Researcher: A phenylalanine lies at the heart of this site on a J domain-containing protein from Anaplasma. The target sequence, possibly a single domain, is: MSDDYFALLNLGDVSFSIDLALLEKNYIEIQRNSHPDRFFFIKDKESAVRHITKVNKAYLVLKSPIARAEYILAEKGVKLSAEDRKKIVEEVFDLDLTEAGVQEAVGECWEIVERAFASGDMYAAAMQVEKLKYLRGVERGTKGCS

The starting design is an 81-residue minibinder: GESSEKKNEKKKELIELIKKIVFKMLDKSPDPDGWIDILVEMRKIKNFIMRKVLEVLENGDEDALASIREFLEEKLEEINQ

Co-folded model of the target and the binder:
């Protein structure tokens, strides 16, 4: 509750779609305005350090689309069962994708994630985020080794 | 040669064996973060095997096909330890 990452970075309501430029701008302003050197009392410096530490963590999570999605899903209490996750593993395993096809599937997966969050279908978003993680792993394996 | 339908059935049997290996590895891996690595490696093996199986079926090399099946069965037993 008190550590809502979107609130910590002045981004307003929780949303998967965010303005990355605004995220960067707000992060820099918070770093500047909350730096421990700006405070006279030791208690205020310690509080500033704790705040900046939380802001840094929030920034890293929200900057990454996959981490951002997982954060939102966790906050909504969405959990995939092991059975759900095995379905995704089987689905990705069954795909007969070239390197170019994997890249296209990744792009399509992102479009579905965006629509699912926009429509409030958190389970569909969770399934697609899980699939995206596996596709990204396959993508790296395809490029790195034949 | 064999009919296209018969070749596809042999191919599907090997894919199902590879899937069994995948699911056994997932069951043995309590940390889902490791499932990505398992999937990536088994997908590489699947792709390699499918290319080889197509060559073997076109040439009718039953010894090579048996060797592929044996390799996969050994991997499955290794996981079951």
């Amino acid at each position: 509750m008190s550590d809502d990452y979107f609130a910590l970075l002045n981004l307003g309501d929780v949303s998967f779609s965010i303005d990355l430029a605004l995220l960067e701008k707000n992060y820099i302003e918070i770093q500047r305005n909350s730096h421990p050197d700006r405070f006279f009392f030791i208690k205020d410096k310690e509080s500033a350090v704790r705040h900046i530490t939380k802001v840094n963590k929030a920034y890293l999570v929200l900057k990454s689309p996959i981490a951002r999605a997982e954060y939102i899903l966790a906050e909504k209490g969405v959990k995939l069962s092991a059975e759900d996750r095995k379905k995704i593993v089987e689905e990705v395993f069954d795909l007969d994708l070239t390197e170019a096809g994997v890249q296209e599937a990744v792009g399509e997966c992102w479009e579905i994630v965006e629509r699912a969050f926009a429509s409030g279908d958190m389970y569909a978003a969770a399934m697609q985020v899980e699939k995206l993680k596996y596709l990204r792993g396959v993508e790296r394996g395809t490029k790195g080794c034949s | 040669g064999e009919s296209s339908e018969k070749k596809n059935e042999k191919k599907k049997e090997l894919i199902e064996l590879i899937k069994k290996i995948v699911f056994k590895m997932l069951d043995k891996s309590p940390d889902p973060d490791g499932w990505i690595d398992i999937l990536v490696e088994m997908r590489k093996i699947k792709n390699f095997i499918m290319r080889k199986v197509l060559e073997v079926l076109e040439n009718g090399d039953e010894d090579a096909l048996a060797s592929i099946r044996e390799f996969l069965e050994e991997k499955l037993e290794e996981i079951n330890q």

Modeller: That phenylalanine is target F93, and the binder's first two helices meet around it. Every structure and binding effect here is computed, and none is an experimental measurement.

Researcher: In the binder's first helix, K19 touches target F93 and forms salt bridges with E90 and D94. In the second, P32 rests on target R85. Does K19E/P32F weaken the interaction?

Modeller: Yes, the prediction is far weaker, with no reliable pose. Glutamate may be repelled by the target's acidic pair, though P32F could also contribute.

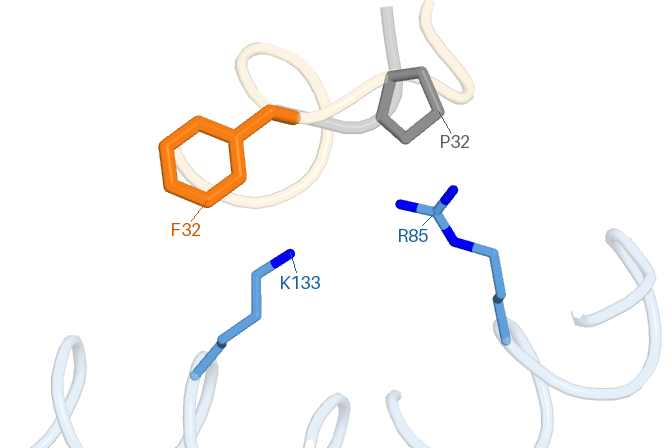
P32F near target R85 and K133, overlaid on the earlier pose, with the old side chain gray, the new orange and target residues blue. The close-ups each come from a single predicted structure, whose polar contacts are dashed; the text goes by what most predictions agree on, which may be fewer bonds.

Researcher: In the second helix, M42 grazes target F93 and N47 has no lasting contact. With M42A/N47I, which direction would binding move?

Modeller: Upward, most likely, making this the current lead. A42 settles against target F93, and I47 reaches L97 and C145. Added nonpolar contact may help, though neither change can take sole credit.

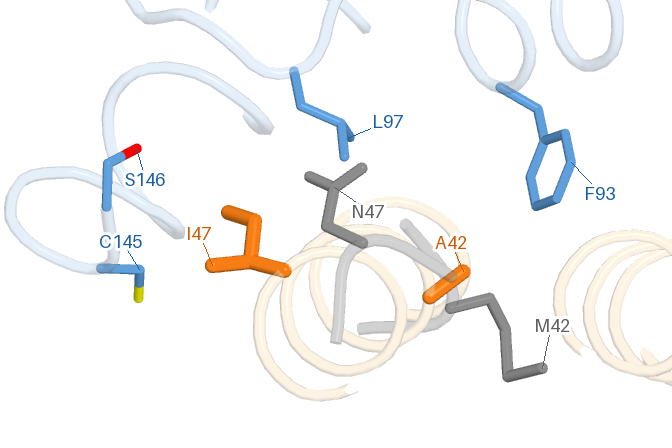
M42A/N47I with target F93, L97, C145 and S146.

Researcher: Binder L39 touches target V89, V92, F93 and Y134. R43 lies against target L97, V138 and T142 and hydrogen-bonds to the backbone from D96 to T98. What would you anticipate from L39F/R43I?

Modeller: A predicted improvement, so both join the current lead. F39 keeps leucine's partners and adds target V138, while I43 meets F93, L97 and V138. Filling this hydrophobic patch seems to outweigh the lost hydrogen bonds.

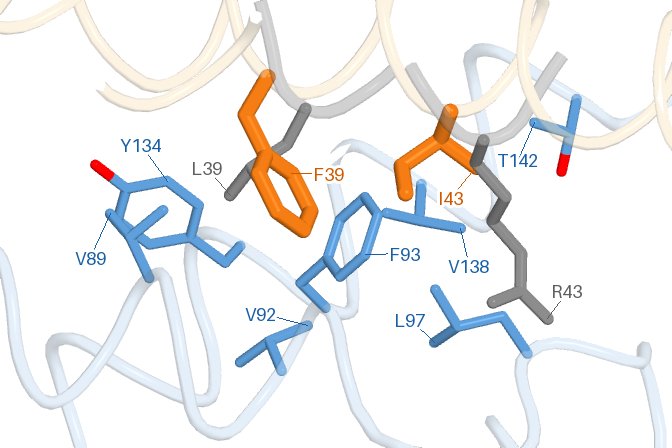
L39F/R43I among target V89, V92, F93, L97, Y134 and V138.

Researcher: Binder K19 still pairs with target E90 and D94, and V40 sits over target G137 and G141. What is the expected affinity change for K19M/V40Q?

Modeller: A large predicted decrease. M19 touches target E90 and F93 but cannot form salt bridges, and Q40 keeps only G137. The lost charge or a poorer fit over the glycines could be responsible.

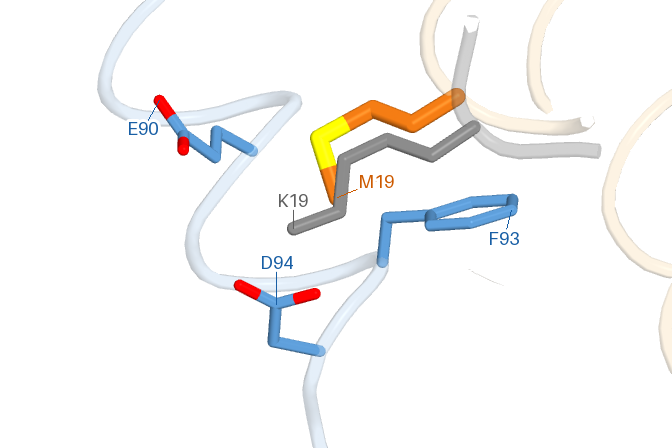
K19M beside target E90, F93 and D94.

Researcher: Early in the second helix, D33 forms a salt bridge with target R85, and W35 leans on R85 and K86. If D33W/W35V were the only difference from the current lead, would binding remain the same?

Modeller: No, it is predicted to fall sharply. No dependable pose emerges, so blaming the removal of the charge or of the broad ring at 35 is only inference.

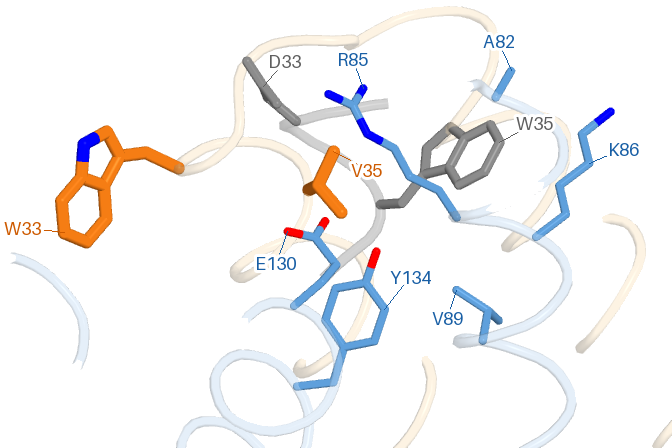
D33W/W35V near target A82, R85, K86 and Y134.

Researcher: Binder F39 nestles among target V89, V92, F93, Y134 and V138, while R51 hydrogen-bonds to the backbone of target S146. Does F39V/R51W weaken the interaction?

Modeller: Yes, greatly, in the model. V39 retains only target V89 and Y134, and W51 finds no stable partner. Valine is probably too short to fill the space the ring occupies.

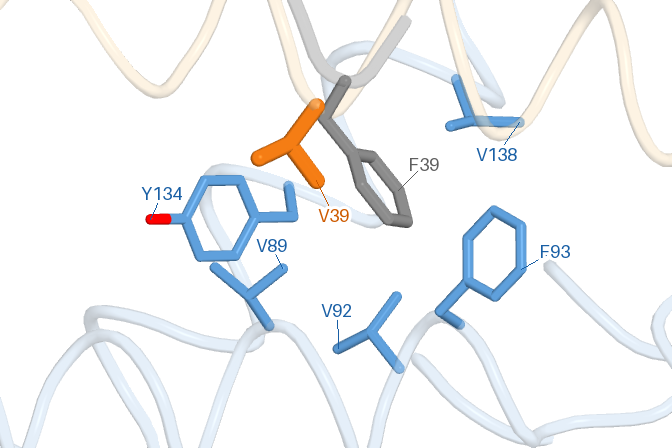
F39V with target V89, V92, F93, Y134 and V138.

Researcher: Suppose the current lead instead acquires F39M/R51K, altering those same contacts. Which way would binding move?

Modeller: Downward, most likely. M39 holds target V89, F93 and Y134 but misses V92 and V138, and K51 pairs with target E99. Both steps suggest that the ring's reach matters, although both also remove R51.

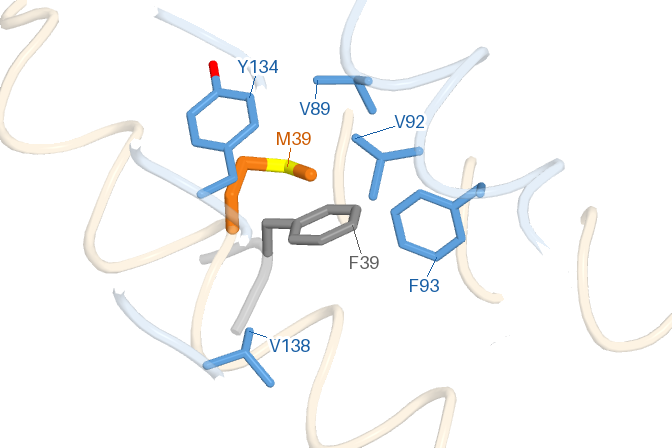
F39M with target V89, V92, F93, Y134 and V138.

Researcher: In the first helix, I18 touches target F93, and F23 covers K86, V89 and E90. What would you anticipate from I18A/F23M?

Modeller: Essentially no change in predicted binding, so the current lead stands. A18 only brushes target F93, and M23 keeps K86 and E90. Neither original side chain appears essential.

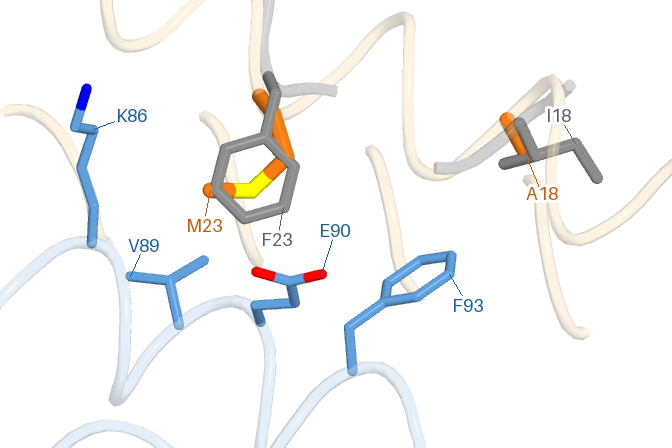
I18A/F23M beside target K86, V89, E90 and F93.

Researcher: Binder K7 has no persistent contact, and V22 just skims target F93. What is the expected affinity change for K7V/V22L?

Modeller: A computed increase, and both enter the current lead. L22 rests against target V89 and F93, while V7 still lacks a partner. Leucine's extra reach is the likelier cause, though the step doesn't isolate it. Binder D37 also gains a salt bridge with target R140.

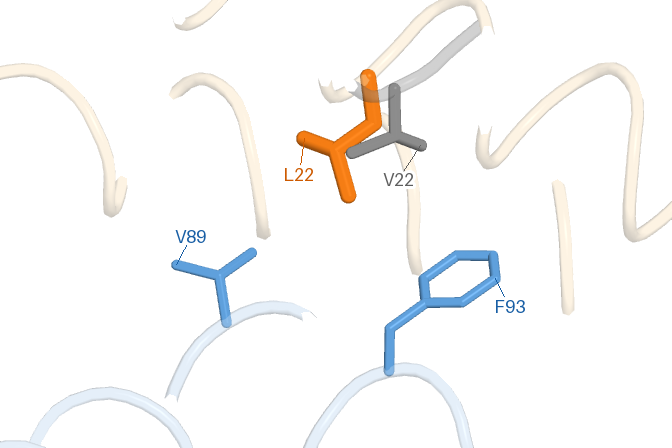
V22L next to target V89 and F93.

Researcher: Binder I18 still touches target F93, and F23 still covers K86, V89 and E90. With I18L/F23M as the only difference, would binding remain the same?

Modeller: Yes, about the same in the model, and the pair is not kept. L18 maintains the target F93 contact, and M23 touches V89 and E90. Similar hydrophobic side chains seem interchangeable here.

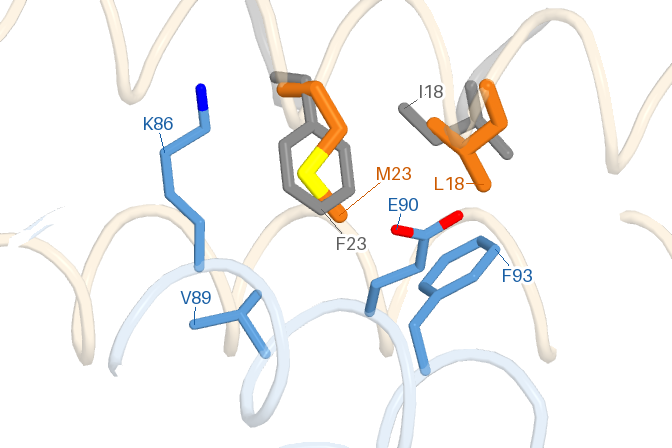
I18L/F23M beside target K86, V89, E90 and F93.

Researcher: Binder A42 now only grazes target F93, and F23 has those same partners. Does F23S/A42R weaken the interaction?

Modeller: Yes, modelled binding is much weaker, and the binder adopts a different pose. S23 loses steady contact, while R42 forms a salt bridge with target D96. Serine may offer too little surface, or arginine may not fit beside target F93.

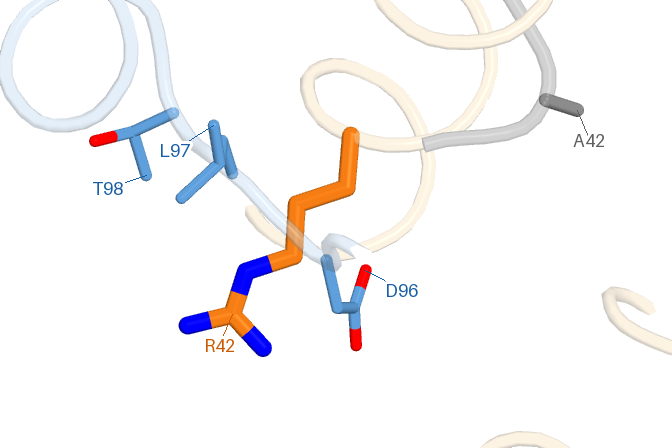
A42R near target D96, L97 and T98, with the old binder overlaid on the new pose.

Researcher: Binder L22 meets target V89 and F93, and I36 meets K133 and Y134. If the current lead acquires L22F/I36Q, which direction would binding move?

Modeller: Downward, by prediction. F22 keeps the same partners, and Q36 touches target Y134 and hydrogen-bonds to the K133 backbone. Binder I15 and I18 both lose target F93, so the larger ring may displace its neighbours. A polar residue at 36 may also cost something.

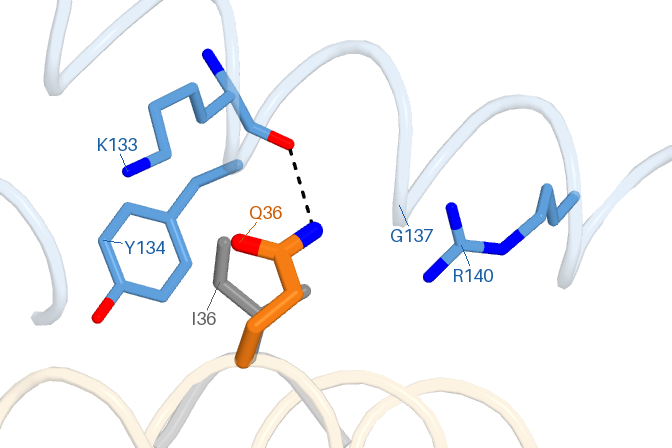
I36Q with target K133, Y134, G137 and R140.

Researcher: Binder I15 touches target F93, and K44 lies along G141 and C145. What outcome would you anticipate from I15L/K44Q?

Modeller: Essentially no predicted change, so neither is adopted. L15 makes only glancing contact with target F93, while Q44 keeps both of lysine's partners. The charge at 44 is probably dispensable.

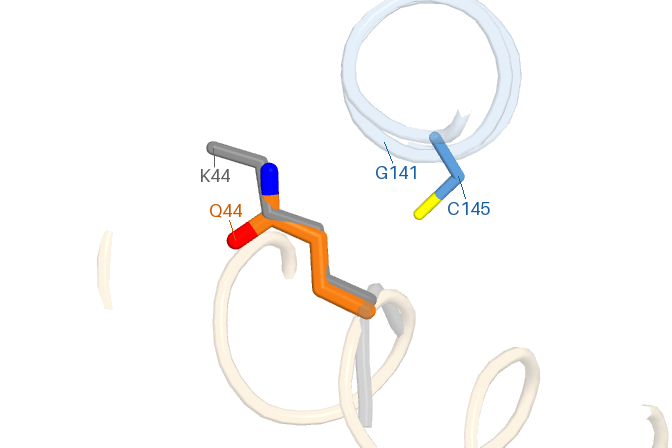
K44Q alongside target G141 and C145.

Researcher: Take binder F23 again, over target K86, V89 and E90, and I36, against K133 and Y134. What is the expected affinity change for F23I/I36L?

Modeller: None to speak of is expected, and the current lead stays. I23 retains target K86 and E90, and L36 retains Y134. Staying hydrophobic may be enough at both positions.

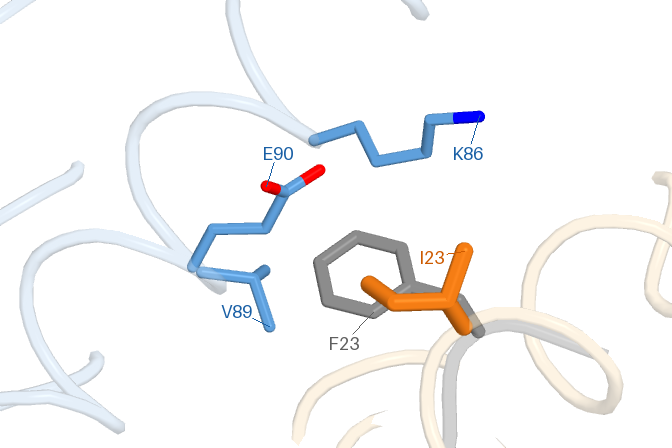
F23I beside target K86, V89 and E90.

Researcher: With F23 on that same patch and K44 on target G141 and C145, would binding remain the same after F23R/K44Y?

Modeller: No, it is predicted to decrease. R23 forms a salt bridge with target E90 while binder K19 loses its own, and Y44 adds target G144. Arginine may be giving up hydrophobic contact merely to compete for lysine's partner, though tyrosine could share the blame.

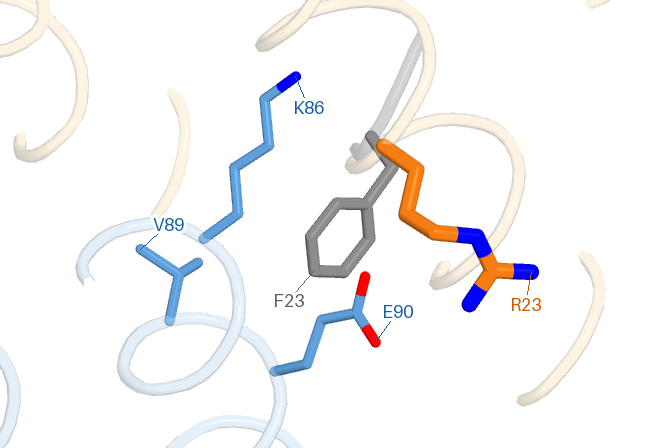
F23R beside target K86, V89 and E90.

Researcher: Binder L22 contacts target V89 and F93, and I47 now contacts T142 and C145. Does L22M/I47G weaken the interaction?

Modeller: No, the modelled interaction is essentially unaffected, and the current lead is retained. M22 keeps leucine's partners, but G47 has none. The contacts don't explain why that loss is tolerated, and it cautions against crediting I47 for the earlier gain.

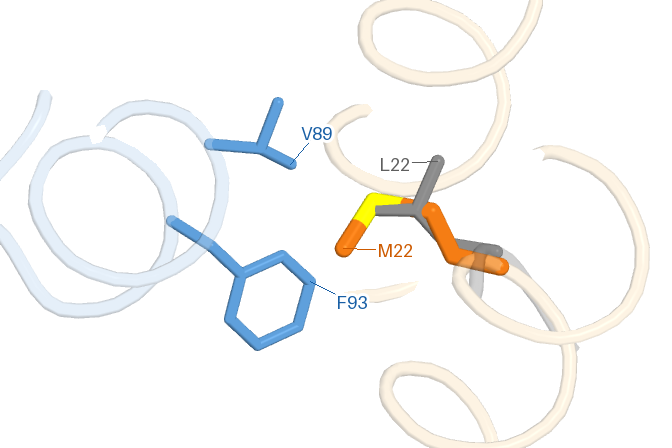
L22M next to target V89 and F93.

Researcher: Binder L26 touches target V89, and V40 sits on G137. With L26Y/V40F, which direction would binding move?

Modeller: Steeply downward, the model suggests. Y26 adds target K86 and F40 adds R140, but binder L22 loses target F93 and D37 loses its salt bridge to R140. The rings may be too bulky for such closely spaced helices.

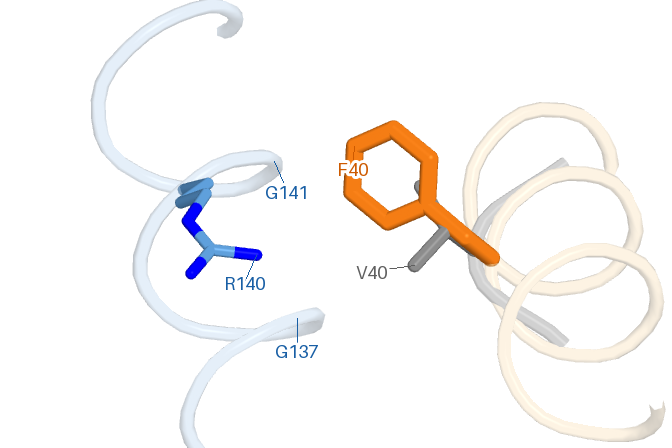
V40F against target G137, R140 and G141.

Researcher: Binder K19 touches target F93 and pairs with E90 and D94, while L26 rests on V89. What would you anticipate from K19H/L26Y?

Modeller: A predicted decline. H19 keeps only target F93. Y26 leaves V89 for target R85 and K86, and hydrogen-bonds to the backbone of A82 and K86. Histidine is mostly uncharged, so the missing salt bridges are a plausible cause, alongside tyrosine's bulk.

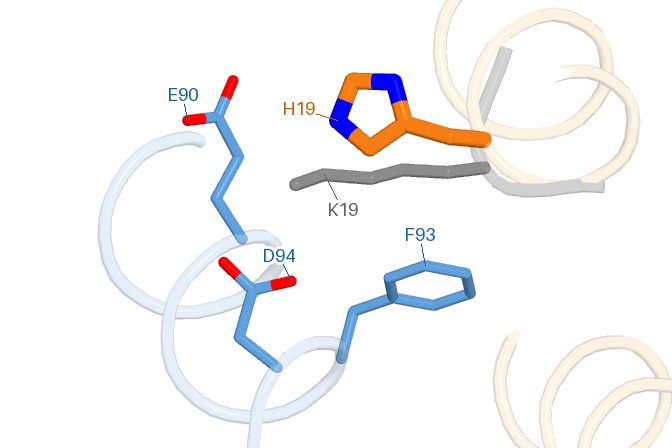
K19H beside target E90, F93 and D94.

Researcher: Which design comes out best overall?

Modeller: The one carrying K7V/V22L/L39F/M42A/R43I/N47I. It is predicted to bind far better than the start, with a confidently modelled interface: GESSEKVNEKKKELIELIKKILFKMLDKSPDPDGWIDIFVEAIKIKIFIMRKVLEVLENGDEDALASIREFLEEKLEEINQ

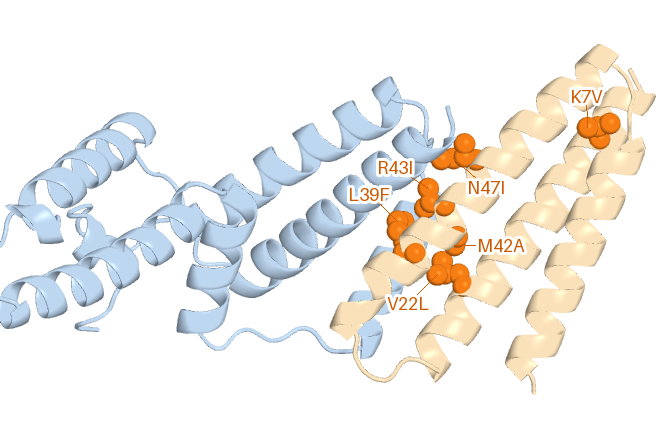
The final complex, with the target pale blue, the binder pale orange and side chains that differ from the start as orange spheres.

Researcher: What does this target want from a binder?

Modeller: The predictions favor snug hydrophobic cover over target F93 and its neighbours V89, V92, L97, Y134 and V138. On the binder, that means phenylalanine at 39, isoleucine at 43, leucine or perhaps methionine at 22, and a small residue at 42. They also favor lysine at 19, facing target E90 and D94, and keeping D33 and W35 near target R85. Binder positions 15, 18, 23 and 36 accept other nonpolar side chains, 44 accepts glutamine, and 47 seems forgiving.

They disfavor shrinking 39, removing the positive charge at 19, placing tyrosine at 26 or arginine at 42, enlarging V40 opposite the target's glycines, and making 23 or 36 polar. Because every step pairs two changes, each preference at a single position remains an inference.